# Engineering an antibody Fv against a leucine-rich repeat protein

The target was a leucine-rich repeat family protein from Rickettsia amblyommatis, or possibly one domain of it: MEILDLACNNLGVEGVQLLSNLLEHNETLTSINLAYNGIGIEGMDLLSKALRHNKVLSEINLNNNNIGYEGVSLLIKGLKANSTLDYIKLEYKLLWSSDTSMVSSK

The starting Fv, with heavy (H:) and light (L:) chains each numbered sequentially, was: VH: EVQLVESGGGLIQPGGSLRLSCAASGLTLSNYAMHWVRQAPGKGLEWVSVLFWADVAFYADSVKGRFTISRNNSKNTLYLQMNSLRAEDTAIYYCARMYDPRFDSWGQGTLVTVSS VL: DIQMTQSPSSVSASVGDRVTITCRASQGIKSGLAWYQQKPGKAPQLLIYAASTLQSGVPPRFSGSGSGTDFTLTITSLQPEDFASYYCQQVYRIFRLTFGGGTKVEIK

Folding the sequences together gives this model.
């Protein structure tokens, strides 16, 4: 399976824990959609740790997961060792700026 | 008005070190992904490094282990510490802000010449 | 890294000419491409982002097209102020950005 769409599944922290275990050993998924899953900061911490091990996933959608400034910080830190993730979808372009007043270009 | 002003360039021998500065006005550097991009004389643009607002840095392979990007928030200034300089590091060095993956603000550049 | 191959390396054209510059990515980058103009002795300036969106203040004679691997910058009526070098840049692989080799546009 190369693409997994789990958008709007109310995964929460427990669901993200299970997904993170899958992603640590992932040999097939290249794209995952996790939009609208209530991941939060705690879920993002788990996911960012799993992404350190990922060698296959190249695209991820994290829109609308209440991850905010702190969650994006955890994501970026998790990607320091990751050389395969190319495309990241986030609301308000938070990857590039912590200044949400710049959202007019979304 | 956003202004980025680089300084600290000069002539240095191979193996030497320099620290470049990029002073910013009209933006708070700690809120943005900030980059260094260089251009060898008569050549094209080459990406060097990024420092994300989250204080995480990434480097081009050609400079990894030799260059360090950093920021002083109270001075609103970005730095590039360049160690173990080589002739191929000779370039104009620009600092630039990335937003919505595009470089929308650039400094004027500062020249680094690495020559015996 | 994603290699960006830009052609031609230079072009000599007259005022009023249509100029086309191409950029090819070594892998698919969707619409993650920007174009920059650099006049002699100056820093680059953004022309186009997201492959086809004009930056504010850029004259409408500039346009960008393409997706995936093949991209084009077009100047529909070359003006004297368009004498410059032009660079494409992939912004799809966001931790390892790369530029094309550049195209120098010279006015006859």
């Amino acid at each position: 399976m190369e693409i997994l769409d789990l958008a709007c599944n109310n995964l929460g922290v427990e669901g993200v824990q299970l997904l993170s275990n899958l992603l640590e050993h992932n040999e097939t998924l290249t794209s995952i959609n996790l939009a609208y899953n209530g991941i939060g900061i705690e879920g993002m911490d788990l996911l960012s740790k799993a992404l350190r091990h990922n060698k296959v996933l190249s695209e991820i959608n994290l829109n609308n997961n209440n991850i905010g400034y702190e969650g994006v910080s955890l994501l970026i830190k998790g990607l320091k060792a990751n050389s395969t993730l190319d495309y990241i979808k986030l609301e308000y372009k938070l990857l590039w700026s912590s200044d949400t007043s710049m959202v007019s270009s979304k | 008005e956003v202004q980025l002003v680089e300084s600290g360039g000069g002539l240095i021998q191979p193996g030497g070190s320099l620290r470049l500065s990029c002073a910013a006005s009209g933006l708070t550097l700690s809120n943005y992904a900030m980059h260094w991009v260089r251009q060898a004389p008569g050549k094209g643009l080459e990406w060097v490094s990024v420092l994300f607002w989250a204080d995480v840095a990434f480097y081009a392979d050609s400079v990894k282990g030799r260059f360090t990007i950093s920021r002083n928030n109270s001075k609103n200034t970005l730095y590039l510490q360049m160690n173990s300089l080589r002739a191929e590091d000779t370039a104009i060095y620009y600092c630039a802000r990335m937003y919505d993956p595009r470089f929308d603000s650039w400094g004027q550049g500062t020249l680094v010449t690495v020559s015996s | 890294d994603i290699q960006m191959t830009q052609s031609p390396s230079s072009v000599s054209a007259s005022v009023g000419d249509r100029v086309t510059i191409t950029c090819r990515a070594s892998q698919g980058i969707k619409s993650g491409l920007a174009w920059y103009q650099q006049k002699p002795g100056k820093a680059p300036q953004l022309l186009i982002y997201a492959a086809s969106t004009l930056q504010s203040g850029v004259p409408p004679r500039f346009s960008g097209s393409g997706s995936g691997t093949d991209f084009t910058l077009t100047i529909t009526s070359l003006q004297p102020e368009d004498f410059a070098s032009y660079y494409c840049q992939q912004v799809y692989r966001i931790f390892r950005l790369t530029f094309g080799g550049g195209t120098k546009v010279e006015i006859k």

All structures and effects on binding described here were computational predictions, not measurements.

## The light-chain loops and the CDR-H2 aromatics

Step 1 made the change L:S31D in CDR-L1, under which predicted affinity held steady. Neither side chain kept a lasting contact with the target, which probably explained the indifference, although L:Y92 gained packing against target E59. The change was not kept.

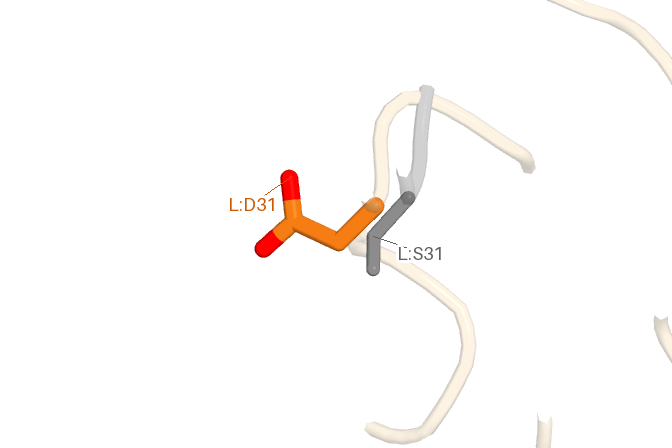
L:S31D, with the old side chain gray and the new one orange; target residues, blue in close-ups, were too distant to draw. In every panel, a dashed line is a polar contact in that particular model; the discussion ignores those that don't recur across predictions.

Step 2 combined L:Y92S and L:R93K in CDR-L3, and the variant's modelled affinity was lower than that of the starting design. The tyrosine had hydrogen-bonded to target E59 and rested on D86 and Y87, which serine only grazed. Lysine still touched target D86 but lost arginine's salt bridge to it and hydrogen bond to the S83 backbone. Either loss could have been responsible, and both changes were dropped.

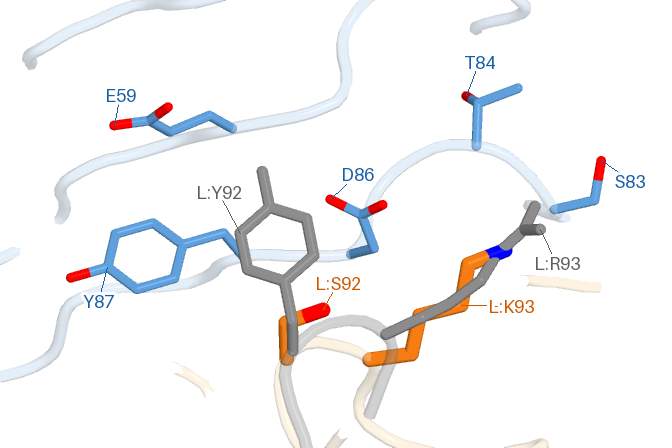
L:Y92S and L:R93K with target E59, S83, D86 and Y87.

Step 3, H:W53Y in CDR-H2, was expected to weaken the complex greatly. The tryptophan had lain across the target helix at Y69, V72, S73 and I76, reached S97 and S98, and hydrogen-bonded to the backbone of L94 and L95. The variant could not be placed reliably on the target. Tyrosine was probably too small to span this surface, and tryptophan stayed.

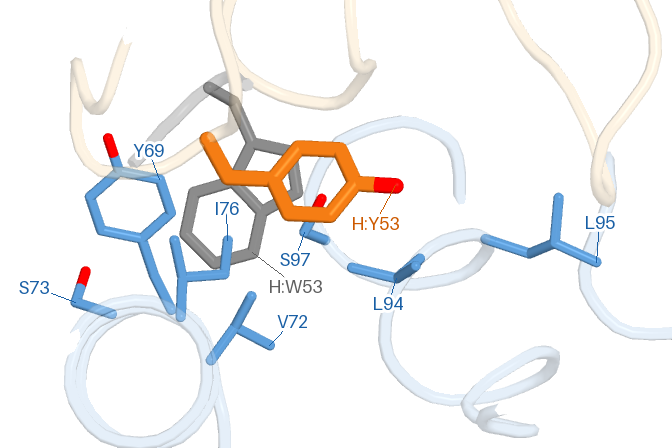
H:W53Y with target Y69, V72, S73, I76, L94 and L95.

In step 4, L:G32E in CDR-L1 appeared to boost predicted binding. Glycine had made no stable contact, whereas glutamate lay against Y87 on a target strand. H:W53 also gained packing with target W96, and L:Y92 with target E59. The added side chain plausibly filled a gap beside the Y87 ring, and this variant became the best design so far.

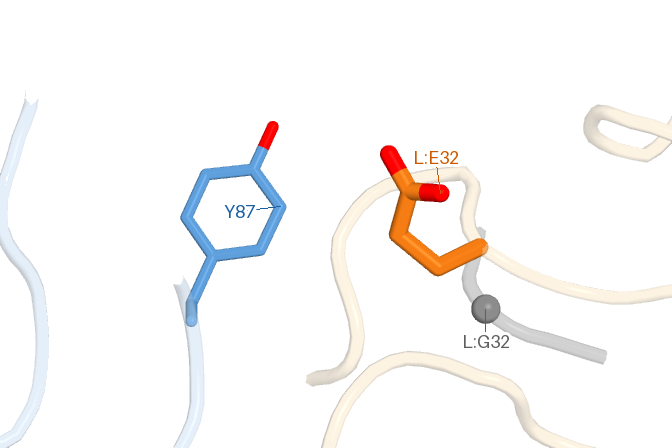
L:G32E with target Y87.

Step 5 paired H:F52Y with L:K30E, a variant computed to be strongly affinity-lowering. H:F52 had sat against the target's hydrophobic I76, L95 and W96, while L:K30 had formed a salt bridge with target E59. No dependable bound structure emerged. A hydroxyl in a nonpolar site or repulsion between two glutamates could have caused the drop, and neither change was kept.

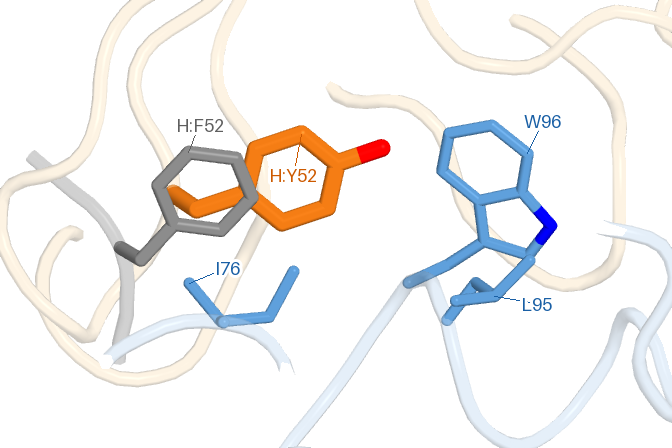
H:F52Y with target I76, L95 and W96.

## The target's helix and strands

Under H:A54P and L:K30Y, tried together in step 6, predicted affinity stayed about level. Proline kept alanine's contact with target S73 and added I76. Tyrosine exchanged the salt bridge to target E59 for a hydrogen bond and packing, while H:F52 lost contact with target L95. Gains and losses may have balanced, and the pair was set aside.

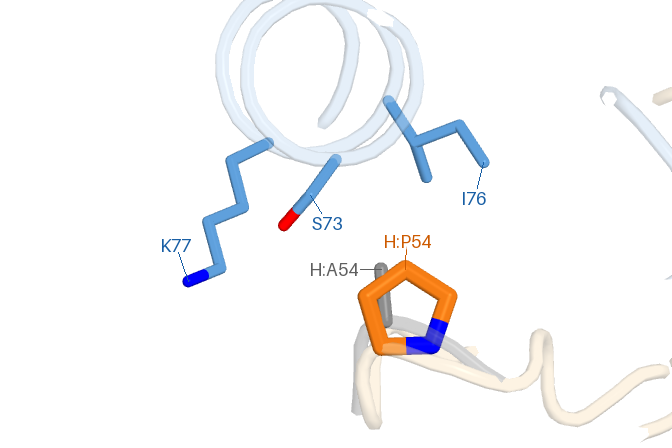
H:A54P with target S73, I76 and K77.

Step 7 made L:K30Y alone, and modelled affinity was about the same as in the best design so far. Tyrosine again hydrogen-bonded to target E59 and lay against E59 and Y87, and L:E32 gained a hydrogen bond to target Y87. These contacts seemed a fair exchange for the salt bridge, and the result implied that proline had added little in step 6. Lysine remained.

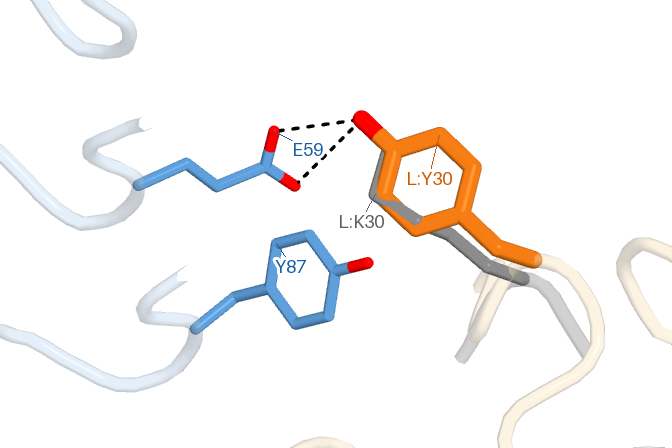
L:K30Y with target E59 and Y87.

Step 8, H:V56I with H:F58Y, was expected to weaken the complex. Both CDR-H2 positions faced the target helix. Isoleucine kept target I76 and K77 but lost K80, and tyrosine scarcely reached target L79 and K80, where phenylalanine had rested. One or both of the larger side chains perhaps fitted poorly, and the pair was discarded.

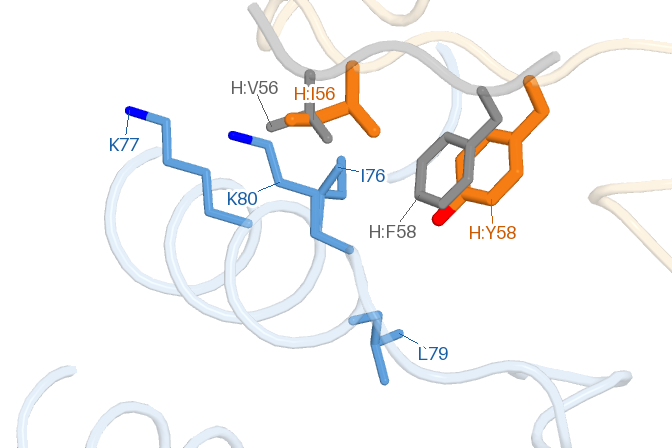
H:V56I and H:F58Y with target I76, K77, L79 and K80.

## CDR-L3 and the loop after the helix

In step 9, H:A54P with L:F95R appeared to improve computed binding. Proline again added contact with target I76. At L:95, phenylalanine had simply leaned on target L79, whereas arginine hydrogen-bonded to the backbone of L79, N82 and L85 and touched S83. Arginine suits the exposed carbonyls where a helix ends, which offered a likely explanation, though this step did not separate the two changes. The gain came even though H:W53 lost its hydrogen bonds to the target backbone. Both changes joined L:G32E in the best design so far.

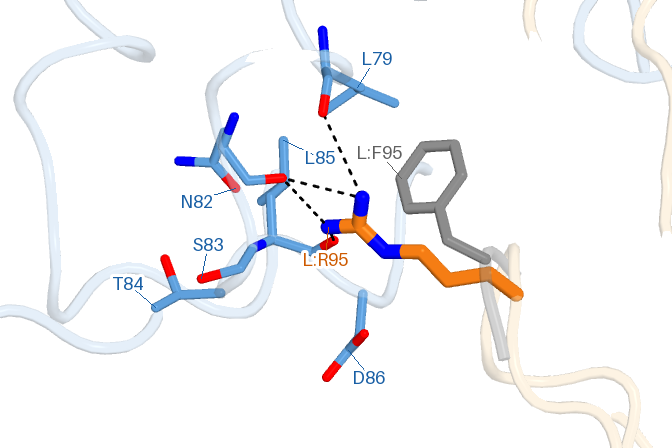
L:F95R with target L79, N82, S83 and L85.

Step 10 combined L:E32D and L:R95L, and the variant was predicted to be affinity-lowering. The shorter aspartate hardly reached target Y87. Leucine restored packing with target L79 but had no side-chain donors to replace arginine's hydrogen bonds. Lost reach, lost bonds or both may have mattered, and neither change was carried forward.

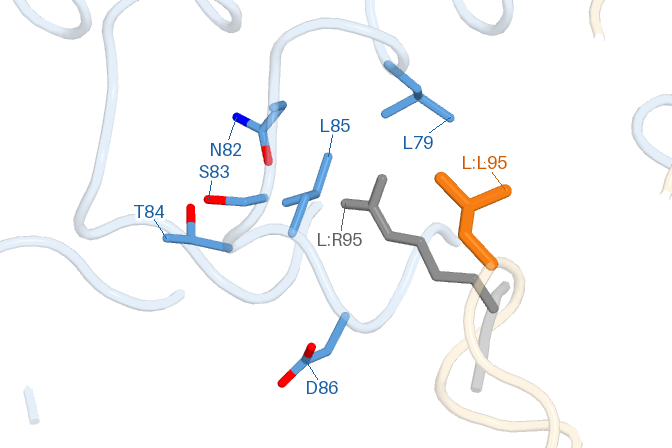
L:R95L with target L79, N82, S83 and L85.

## Around target K93 and W96

Under H:D100N, the CDR-H3 change of step 11, predicted affinity barely moved. Aspartate and asparagine both rested against target K93. The starting design's salt bridge at this site was already absent from the best design so far, so the charge was probably contributing little. Aspartate was retained.

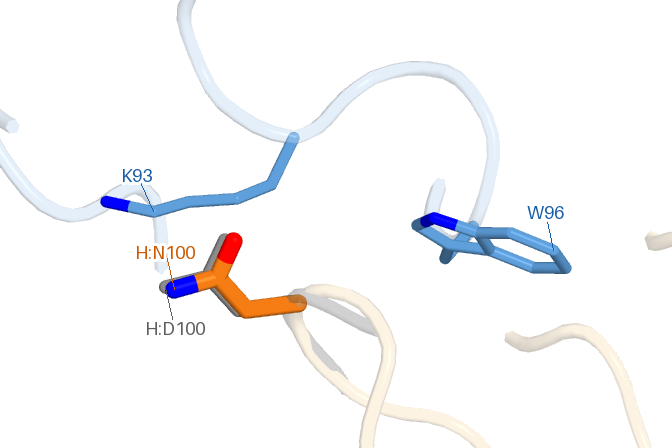
H:D100N with target K93 and W96.

Step 12 made H:F52N, and modelled affinity was lower than in the best design so far. Asparagine kept contact with target I76 and gained a hydrogen bond to the L95 backbone, but it lost the packing against W96. H:F58 and L:R95 also lost their contacts with target L79. A new polar bond apparently could not replace the aromatic ring, so phenylalanine stayed.

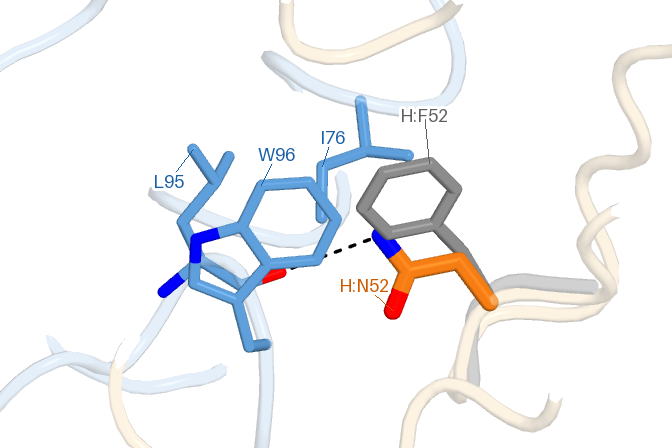
H:F52N with target I76, L95 and W96.

Step 13, H:D100H with L:I94V, was expected to weaken the complex severely. Histidine kept contact with target K93 and added target Y92. In CDR-L3, valine preserved the main-chain hydrogen bond to target D86 and packing with L95 and W96, but lost isoleucine's packing with L79, D86 and I88. An underfilled hydrophobic site was a plausible cause, although histidine could also have contributed. Both changes were dropped.

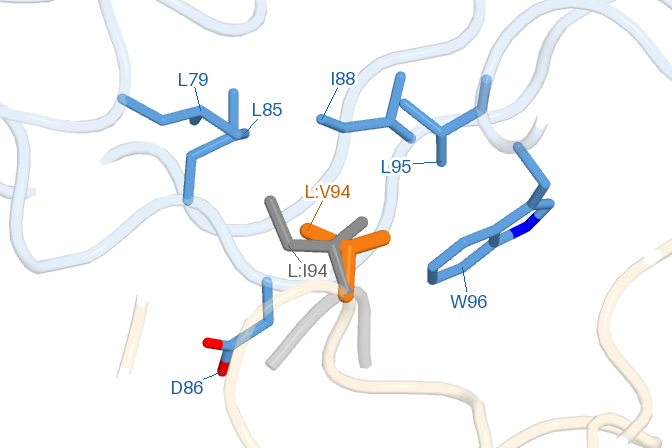
L:I94V with target L79, D86, I88, L95 and W96.

## Polar sites in CDR-H2 and the light chain

In step 14, H:D55G with L:K30Y appeared to strengthen predicted binding. Neither residue at H:55 made a lasting contact with the target. The tyrosine met target E59 and Y87 as in step 7, where it had been neutral. Elsewhere, H:N31, H:W53 and L:E32 gained hydrogen bonds to target S97, L94 and Y87, respectively. Glycine may have let CDR-H2 relax beside H:P54, but the contacts did not establish which change mattered. Both were carried forward.

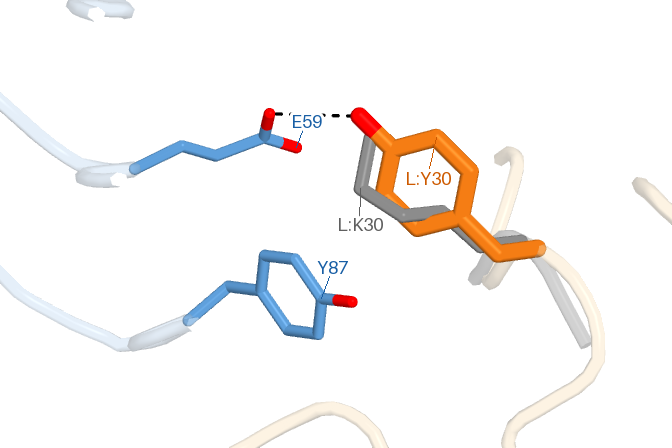
L:K30Y with target E59 and Y87.

Step 15 made L:R95T, a variant computed to be affinity-lowering. Arginine had hydrogen-bonded to the target backbone at L79, N82 and L85 and to the N82 side chain, whereas threonine held no stable contact. This single change supported a role for the arginine itself, suggesting that polarity without reach was insufficient. Arginine was kept.

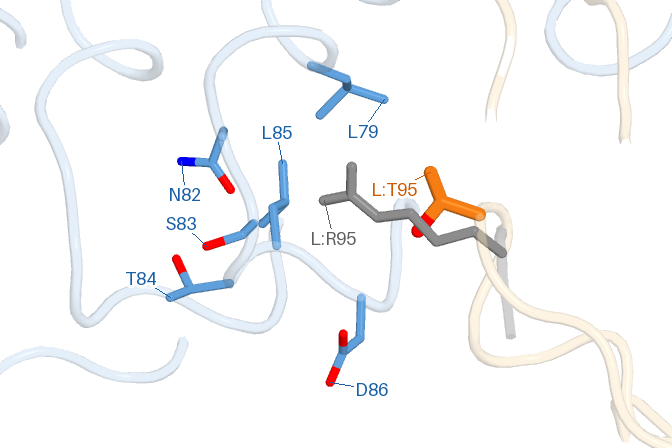
L:R95T with target L79, N82, S83 and L85.

## The whole interface

The best design overall came from step 14 and carried H:A54P, H:D55G, L:K30Y, L:G32E and L:F95R. It was predicted to bind far better than the starting design, with a confidently modelled interface.

Its sequence was: VH: EVQLVESGGGLIQPGGSLRLSCAASGLTLSNYAMHWVRQAPGKGLEWVSVLFWPGVAFYADSVKGRFTISRNNSKNTLYLQMNSLRAEDTAIYYCARMYDPRFDSWGQGTLVTVSS VL: DIQMTQSPSSVSASVGDRVTITCRASQGIYSELAWYQQKPGKAPQLLIYAASTLQSGVPPRFSGSGSGTDFTLTITSLQPEDFASYYCQQVYRIRRLTFGGGTKVEIK

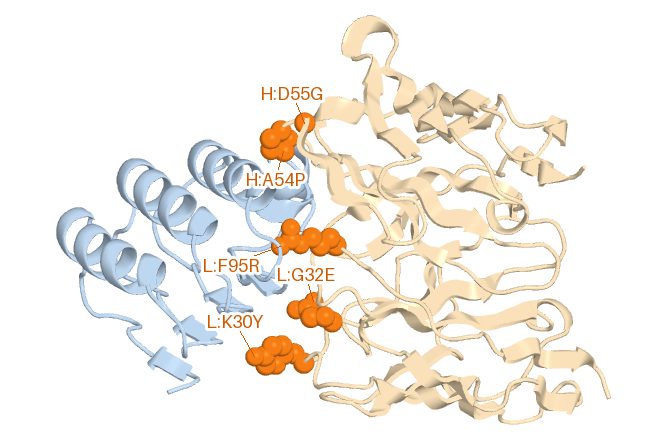
The final complex, with the target pale blue, the binder pale orange and side chains that differed from the start shown as orange spheres.

The predictions favored a hydrophobic core against the target's helix and W96, with tryptophan at H:53, phenylalanine at H:52 and, on the evidence of paired changes, H:V56, H:F58 and L:I94. Around that core they favored long polar side chains: arginine at L:95 to reach the backbone at the helix end, and glutamate at L:32 to reach target Y87. They also favored keeping L:Y92 and L:R93 together, facing target E59 and D86.

Lysine or tyrosine served at L:30, and aspartate or asparagine at H:100, while H:P54 and H:G55 entered only alongside other changes. The predictions disfavored shortening the side chains that carried the interface or replacing a core ring with a small polar group. Less certainly, they also disfavored adding hydroxyls to the core phenylalanines or placing an acid opposite target E59.